# A nanobody against a thioredoxin family protein from Thermoproteota

An isoleucine lies in a loop of this thioredoxin family protein from Thermoproteota, a branched hydrocarbon side chain in a site otherwise notable for its glutamates. The binder was a 121-residue nanobody. Every structure and binding outcome described here was predicted by computation, and none was measured.

Target sequence: MTSGVDGGEGVVRLRLVCRSGDYWCYTLRSWFNEVKDILEGEYNVKLELAEEPNEEVEAPLIVDESGDIVVAGVPEEPGYLIEELKLYLDRRFYPSSRDISSRQG

Starting nanobody: QVQLQESGGGLVQAGGSLRLSCAASRSSSVIVKMNWYRQPPGMQRELVATITIADLTTYADSVKGRFTISRDRARNTVYLQMNSLKPEDTGVYYCNAGAARGYSTEPDDYWGQGTQVTVSS

The predicted pose of the binder on its target:
């Protein structure tokens, strides 16, 4: 129940790996911006998405600062993007909490 | 496919320094982590240092404060600065990259051929 955002700097920093000027990268960033507020409210965090240009990549990739892959390619709809981001945020903030009280961690 | 080439190994006296380099080829695979491993004589390969796509670094306890991992994005090259070397640092040092393909969330591992570091007492 209690948010950890105040003292913990609850900021999730993601990197969007894309070719410069790639239309699909623009689409993915646009969808991210549309869903950002919903997820920030649900998880009580701040989400940041920084560009990481890579002229060799064949499809967009969203990774976190630790190098974990969050989204590979472009989801068919913004709703699938929400679900992939939720899976990542659950894993990051509520690992192994399904069988145990999550208030510990 | 990511190709990795290490360089900078050699023979050095205890207390000395070496700088290893790992040049990565450009590819459609995205390097999300670069690691240095080492294999001491007659022992298993062990992780020494990691640097992520966001420049976060981690180190094995045995090298903290002595080794520094860094990278040059323009040259697609990762470095391992090794100071205050000890005979126990002797081994073959390998560069390893964890890399993602654009349609898969399962990263692949790529390995260099290794560079020998020998620290004499």
């Amino acid at each position: 129940m209690t948010s950890g955002v105040d003292g913990g700097e609850g900021v999730v920093r993601l990197r969007l790996v894309c070719r410069s000027g790639d239309y699909w990268c623009y689409t993915l960033r646009s969808w991210f911006n549309e869903v950002k507020d919903i997820l920030e409210g649900e998880y009580n965090v701040k989400l940041e998405l920084a560009e990481e240009p890579n002229e060799e990549v064949e499809a967009p990739l969203i990774v976190d600062e630790s190098g974990d892959i969050v989204v590979a390619g472009v989801p068919e709809e913004p709703g699938y993007l929400i679900e992939e981001l939720k899976l990542y945020l659950d894993r990051r903030f509520y690992p192994s909490s399904r069988d145990i009280s999550s208030r510990q961690g | 496919q990511v190709q990795l080439q290490e360089s900078g190994g050699g023979l050095v006296q205890a207390g000395g320094s070496l700088r290893l380099s790992c040049a990565a080829s450009r590819s459609s695979s995205v390097i999300v982590k670069m690691n240095w491993y080492r294999q001491p004589p007659g022992m298993q390969r062990e992780l020494v240092a990691t640097i992520t796509i966001a420049d976060l670094t981690t180190y094995a306890d045995s090298v903290k404060g002595r080794f520094t991992i860094s990278r040059d994005r323009a040259r697609n090259t990762v470095y391992l600065q090794m100071n205050s070397l000890k005979p126990e640092d002797t081994g073959v040092y390998y560069c390893n990259a964890g890399a993602a393909r654009g349609y898969s969330t399962e990263p692949d591992d790529y390995w260099g051929q290794g560079t020998q570091v020998t620290v004499s007492s």

Numbering is sequential along each chain and follows no antibody scheme.

In the starting model, the target's isoleucine, Ile69, met Ala100, Thr105 and Pro107 of the binder's CDR3. CDR1 lay across the target's Val17, Glu56 to Glu58, Leu61 and Gly67, while CDR2 reached its Arg15, Glu52, Val63, Glu65 and Ser66. Each trial made replacements in the best design so far, called the reference, and was compared with it.

## Trial 1: V30M, A54W, G102F

V30M, A54W and G102F greatly reduced predicted binding and were discarded. No reliable complex emerged. The binder's Val30 (CDR1) had rested against the target's Val17, Val57 and Leu61, and its Ala54 (CDR2) against the target's Arg15 and Glu65. Gly102 in CDR3 had made only glancing contact. All three side chains grew, so crowding was plausible, though it could not be traced to any one.

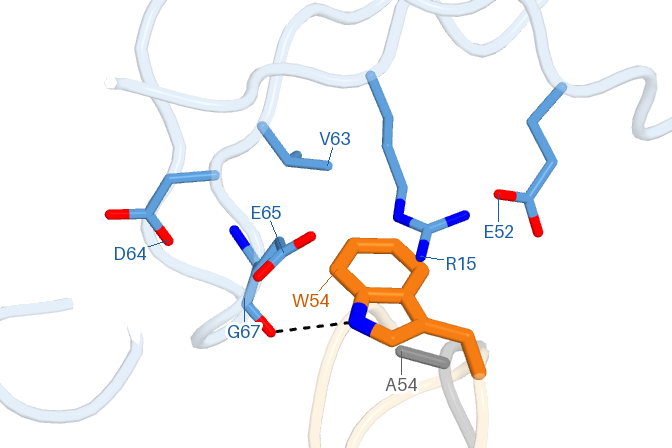
A54W near the target's Arg15 and Glu65, with the old side chain gray, the new one orange and target residues blue. Only one of the repeated predictions is pictured each time, with dashes for its possible hydrogen bonds; the discussion ignores those that don't recur across predictions.

## Trial 2: A54T, L56I, A100L

With A54T, L56I and A100L, the design ranked lower and was dropped. The binder shifted on the target. Its Thr54 kept the target's Arg15 but exchanged Glu65 for Glu52, while its Ile56 (CDR2) still touched Glu65. In CDR3, Leu100 retained the target's Ile69 but lost Leu61, and the binder's Val30 left the target's Val17 and Leu61. New contacts around the target's Ser66 and Gly67 apparently did not compensate for the lost hydrophobic packing.

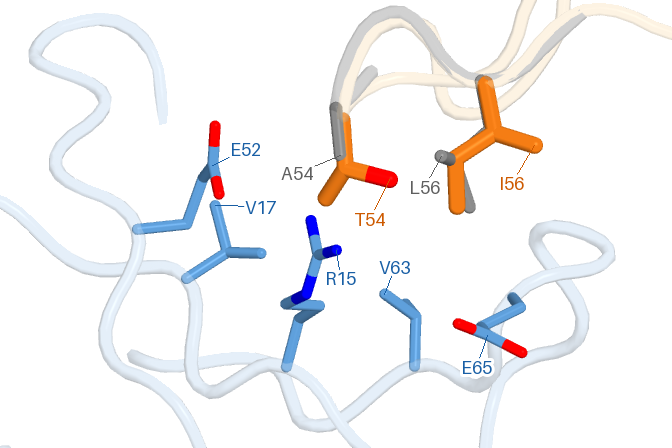
A54T and L56I near the target's Arg15, Glu52 and Glu65, with the old binder laid onto the new pose.

## Trial 3: V32T, Y103H

V32T and Y103H brought a large predicted loss, so the starting design remained the reference. The binder's Val32 (CDR1) had touched the target's Gly67, and its Tyr103 (CDR3) the target's Ala59. Both replacements put more polar groups at these contacts, a possible cause, but the model could not place the variant with confidence.

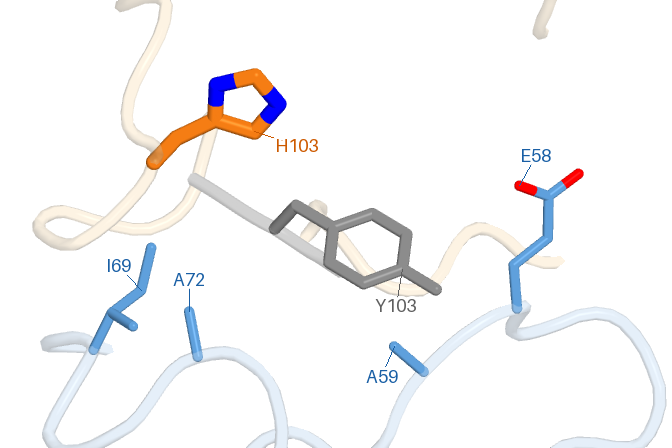
Y103H near the target's Ala59, with the variant laid onto the earlier pose.

## Trial 4: T52S

T52S improved predicted binding and entered the reference. Like threonine, the binder's Ser52 (CDR2) hydrogen-bonded to the backbone of the target's Glu65 and lay against Ser66. Serine keeps the hydroxyl and sheds a methyl group, but the unchanged contacts did not explain the gain.

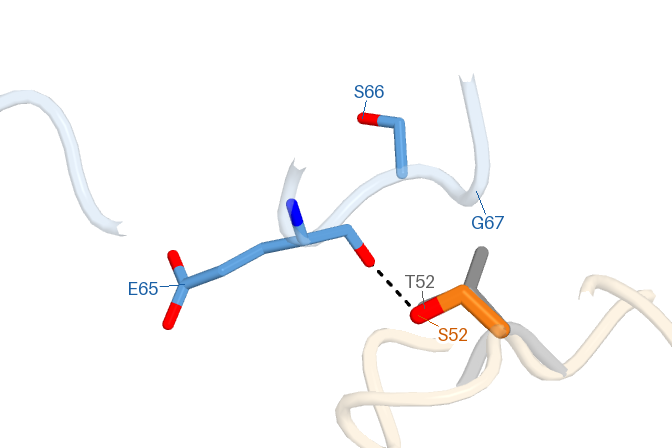
T52S beside the target's Glu65 and Ser66.

## Trial 5: S28R, T105W

The design carrying S28R and T105W was far less likely to bind, by the model, and was set aside. In the reference, the binder's Ser28 (CDR1) skimmed the target's Glu56 to Glu58, and its Thr105 touched the target's Ile69. Arginine can pair with glutamate and tryptophan can cover nonpolar surface, but without a dependable pose the loss went unexplained.

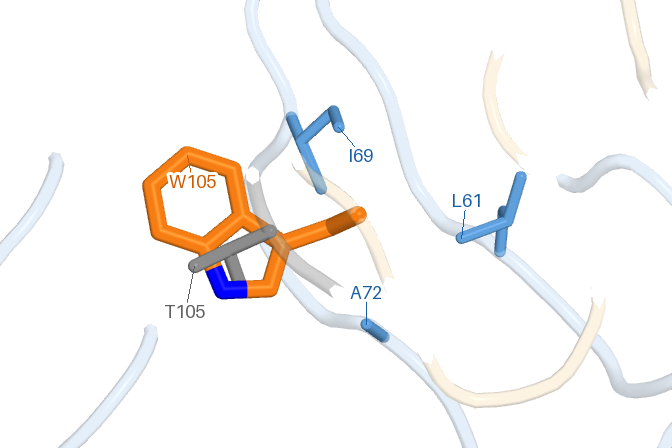
T105W near the target's Ile69 and Ala72, with the variant laid onto the earlier pose.

## Trial 6: A54Y, G102K

After A54Y and G102K, the design ranked far lower, and neither was kept. No trustworthy complex was obtained. The binder's Ala54 had sat against the target's Arg15 and Glu65, and its Gly102 just off the target's Glu58 and Ala59. As in trial 1, both small residues had become large, suggesting that at least one position lacked room.

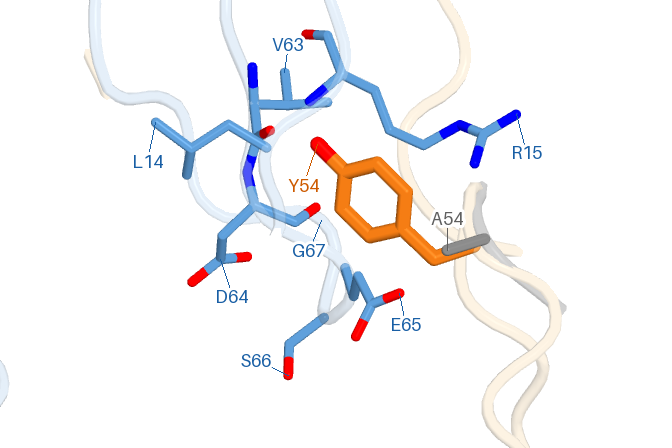
A54Y near the target's Arg15 and Glu65, with the variant laid onto the earlier pose.

## Trial 7: V32I, A54G, G102A

V32I, A54G and G102A gave a predicted gain, and all were carried forward. The binder's Ile32 kept the target's Gly67 and also reached Ile69. Its Gly54 traded side-chain packing for a backbone-to-backbone hydrogen bond with the target's Glu65, perhaps because losing the methyl allowed a closer approach. The binder's Ala102 now pressed against the target's Glu58. Each change plausibly helped, but none was tested alone.

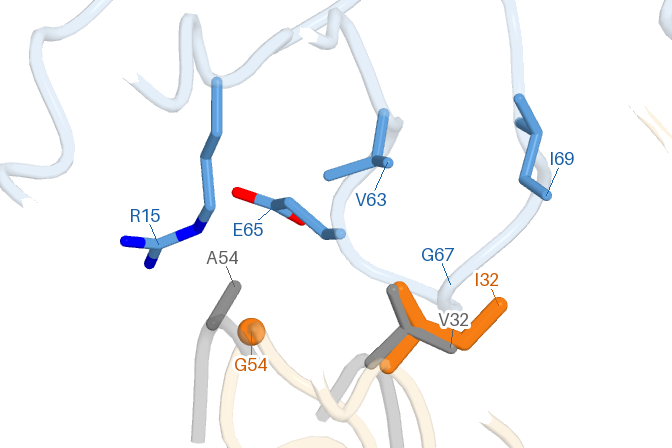
V32I and A54G near the target's Glu65, Gly67 and Ile69.

## Trial 8: S28R, I32L, T105W

The modelled interface deteriorated with S28R, I32L and T105W, leaving the reference as it was. The binder's Arg28 still touched the target's Glu58 and added a hydrogen bond to the Glu56 backbone, but approached the like-charged Arg19. The binder's Leu32 added the target's Val63, and its Trp105 spread over the target's Ile69, Val70, Val71 and Glu84. Meanwhile the binder's Ile53 and Ala100 lost the target's Arg15 and Ile69, respectively. Those losses and charge repulsion may have outweighed the additions.

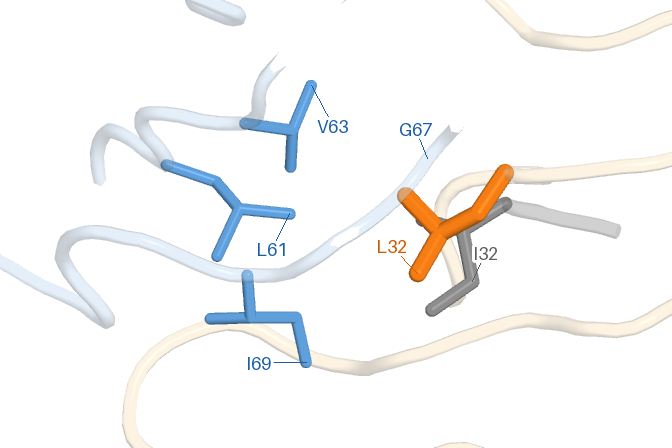
I32L among the target's Val63, Gly67 and Ile69.

## Trial 9: I32L, S52T

I32L and S52T ranked higher, and this design became the reference. The binder's Leu32 touched the target's Gly67 and Ile69, as isoleucine had, and its restored Thr52 kept the hydrogen bond to the target's Glu65 backbone. Neighbouring CDR2 residues lost some packing, so the contacts did not account for the gain. Reversing trial 4 in a better-ranked design hinted that the preference at binder position 52 depended on context.

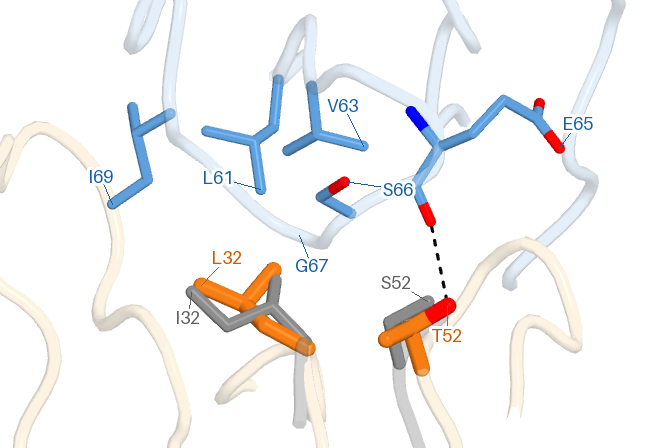
I32L and S52T near the target's Glu65, Ser66, Gly67 and Ile69.

## Trial 10: S28D, A102M

S28D and A102M reduced predicted binding and were not retained. The binder's Ser28 had touched the target's Glu58, whereas Asp28 only grazed Glu56 and Val57, perhaps repelled by the glutamates. The binder's Met102 made fuller contact with the target's Glu58 and Ala59 than alanine had, yet the pair still lost ground.

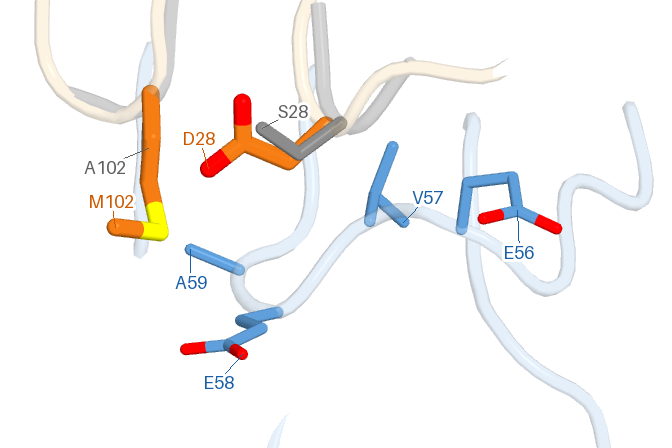
S28D and A102M along the target's Glu56 to Ala59.

## Trial 11: L56F, Y103H, S104K

A large predicted loss followed L56F, Y103H and S104K, and the reference stood. The binder's Phe56 kept leucine's contact with the target's Glu65, and its Lys104 (CDR3) stayed as peripheral as serine. The clearest loss was at binder position 103, where tyrosine had covered the target's Ala59 and Gly73 and histidine scarcely reached them. The smaller ring was a likely contributor, though not an isolated one.

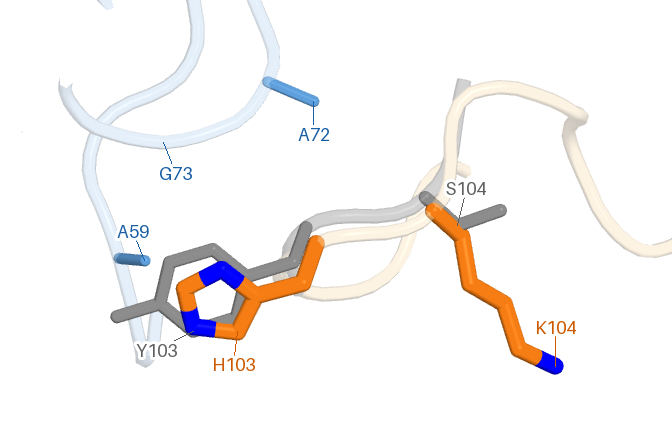
Y103H and S104K near the target's Ala59, Ala72 and Gly73.

## Trial 12: L32V, A102G, T105I

L32V, A102G and T105I ranked much lower and were discarded. The binder's shorter Val32 kept the target's Gly67 but lost Ile69. Its Gly102 no longer brushed the target's Glu58 and Ala59, and its Ser28 lost Glu58 too. The binder's Ile105 settled against the target's Ile69, which apparently could not offset the trimming elsewhere.

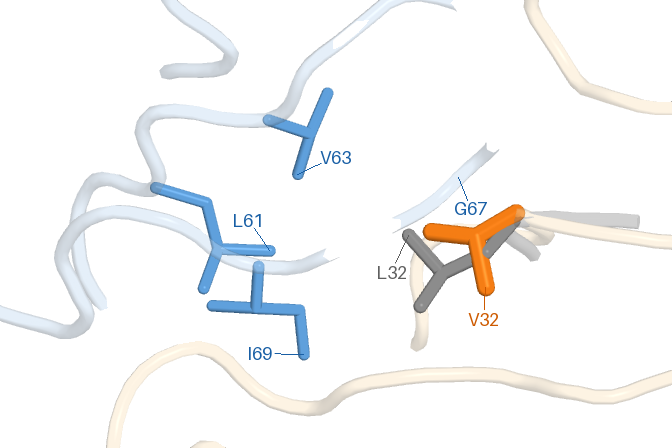
L32V near the target's Gly67 and Ile69.

## Trial 13: S27A, A102D

With S27A and A102D, binding became far less likely by the model, and both were dropped. No credible pose remained. The binder's Ser27 (CDR1) had only skirted the target's Glu56, while its Ala102 lay near the target's Glu58. Placing a carboxylate beside that glutamate seemed the likelier cause.

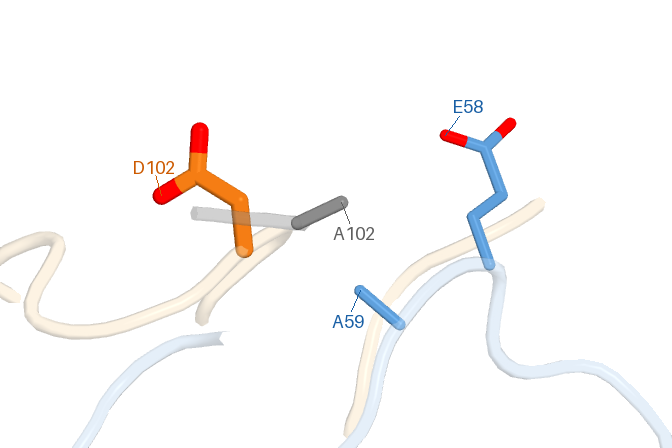
A102D near the target's Glu58 and Ala59, with the variant laid onto the earlier pose.

## Trial 14: L32V, A102G, T105K

L32V, A102G and T105K produced a predicted loss and were not adopted. The binder's Val32 again fell short of the target's Ile69, and its Gly102 made only faint contact. Where threonine had been marginal, its Lys105 lay along the target's Ile69, hydrogen-bonded to the Val70 backbone and formed a salt bridge with Glu84. Only this residue differed from trial 12, so those polar bonds may explain the smaller loss.

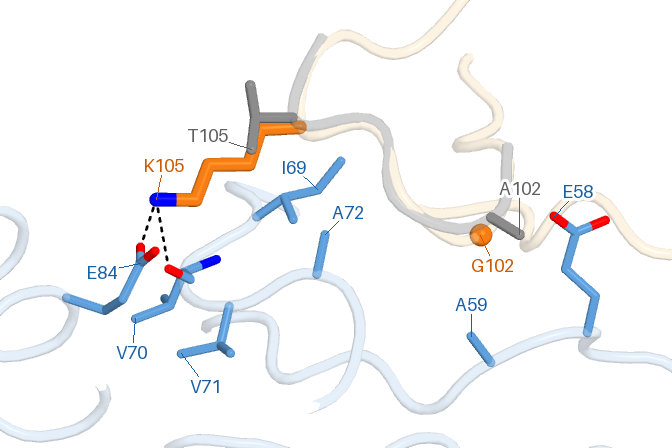
T105K and A102G near the target's Glu58, Ile69, Val70 and Glu84.

## Trial 15: R26K

R26K left predicted binding essentially unchanged, so arginine stayed. The binder's Lys26 (CDR1) sat more closely against the target's Glu56 than arginine had. Both are long and positive, and either seemed acceptable beside this acidic loop.

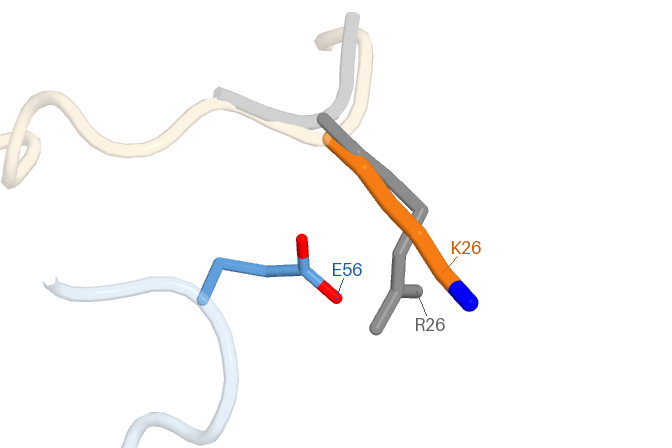
R26K beside the target's Glu56.

## Trial 16: S27D, S28T, K33R

Predicted binding was sharply reduced by S27D, S28T and K33R, all in CDR1, and none was kept. The binder's Ser27 and Lys33 had been at the fringe, near the target's Glu56 and Ser66, and its Ser28 had touched the target's Glu58. Another aspartate facing the acidic loop could have been repelled, but the complex was too uncertain to show this.

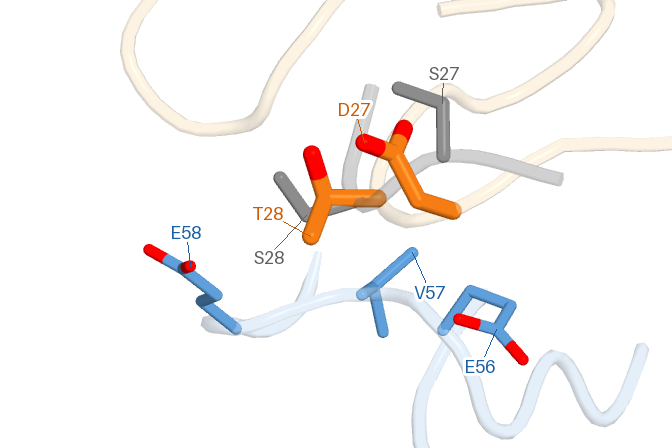
S28T and S27D near the target's Glu56, Val57 and Glu58.

## Trial 17: L32I, P107N

The modelled interface deteriorated greatly with L32I and P107N, and the reference was retained. The binder's Ile32 kept the target's Gly67 but lost Ile69, while its Asn107, like proline, only grazed Ile69. Contacts gained elsewhere, including a backbone hydrogen bond from the binder's Tyr103 to the target's Ala72, did not rescue the design. Isoleucine had served in trial 7, so removing proline's constraint on CDR3 may have mattered too.

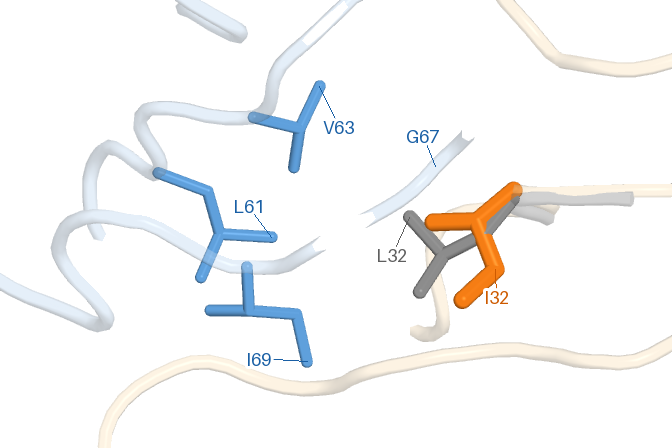
L32I near the target's Gly67 and Ile69.

## Trial 18: S28R, T105W

S28R and T105W improved predicted binding and joined the reference. The binder's Arg28 turned serine's simple contact with the target's Glu58 into a salt bridge, and its Arg101 (CDR3) formed one with the same glutamate. Where threonine had hardly reached, the binder's Trp105 covered the target's Ile69 through Ala72. The binder's Tyr103 also gained a backbone hydrogen bond with the target's Ala72, although its Val30 lost the target's Leu61.

The same pair had lost in trials 5 and 8. This design differed from that of trial 8 only in having threonine at binder position 52, so a subtle CDR2 change was enough to alter the prediction.

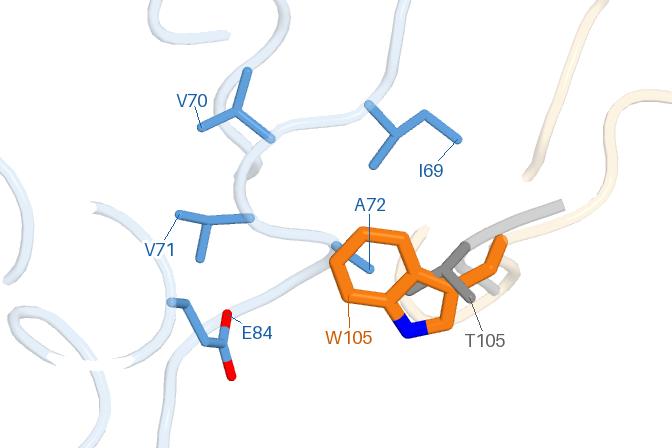
T105W near the target's Ile69, Val70, Val71 and Ala72.

## The final design

The design from trial 18 was the best overall. It carried S28R, V32L, A54G, G102A and T105W, ranked far higher than the start, and had a confidently predicted interface.

Final nanobody: QVQLQESGGGLVQAGGSLRLSCAASRSRSVILKMNWYRQPPGMQRELVATITIGDLTTYADSVKGRFTISRDRARNTVYLQMNSLKPEDTGVYYCNAGAARAYSWEPDDYWGQGTQVTVSS

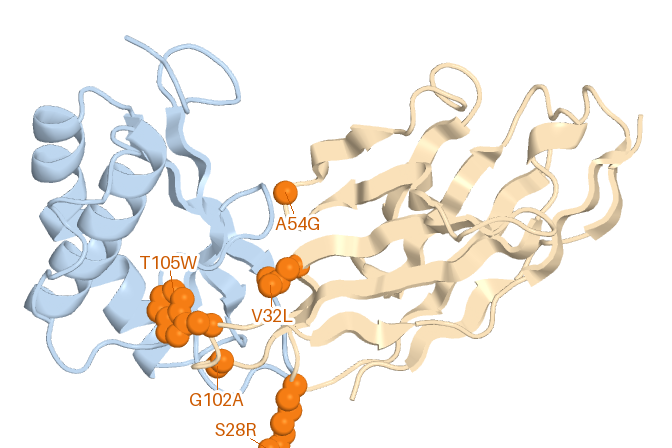
The whole final complex, with the target pale blue, the binder pale orange and side chains that differ from the start as orange spheres.

## What this target wants from a binder

The predictions favored nonpolar cover around the target's Ile69, supplied by leucine at binder position 32 and tryptophan at 105. The binder's Val30 and Ile53 added packing against the target's Val17, Val57 and Val63. Tyrosine at binder position 103 covered the target's Ala59 and Gly73 and hydrogen-bonded to the backbone of Ala72 and Val74.

Near the target's Glu56 and Glu58, the favored design carried positive side chains at binder positions 26, 28 and 101, while its framework Arg73 paired with the target's Glu52. Beside the target's Glu65, the predictions favored close backbone contact, with a small hydroxyl-bearing residue at binder position 52 (threonine in the final setting) and glycine at 54. Alanine suited binder position 102.

The features to avoid, as they recurred in lower-ranked designs, were bulk at binder positions 54 and 102, aspartate facing the acidic loop, histidine at 103 and a return to valine at 32. Most were tried in combination, and even the favored Arg28 and Trp105 gave a predicted gain only in the final surroundings.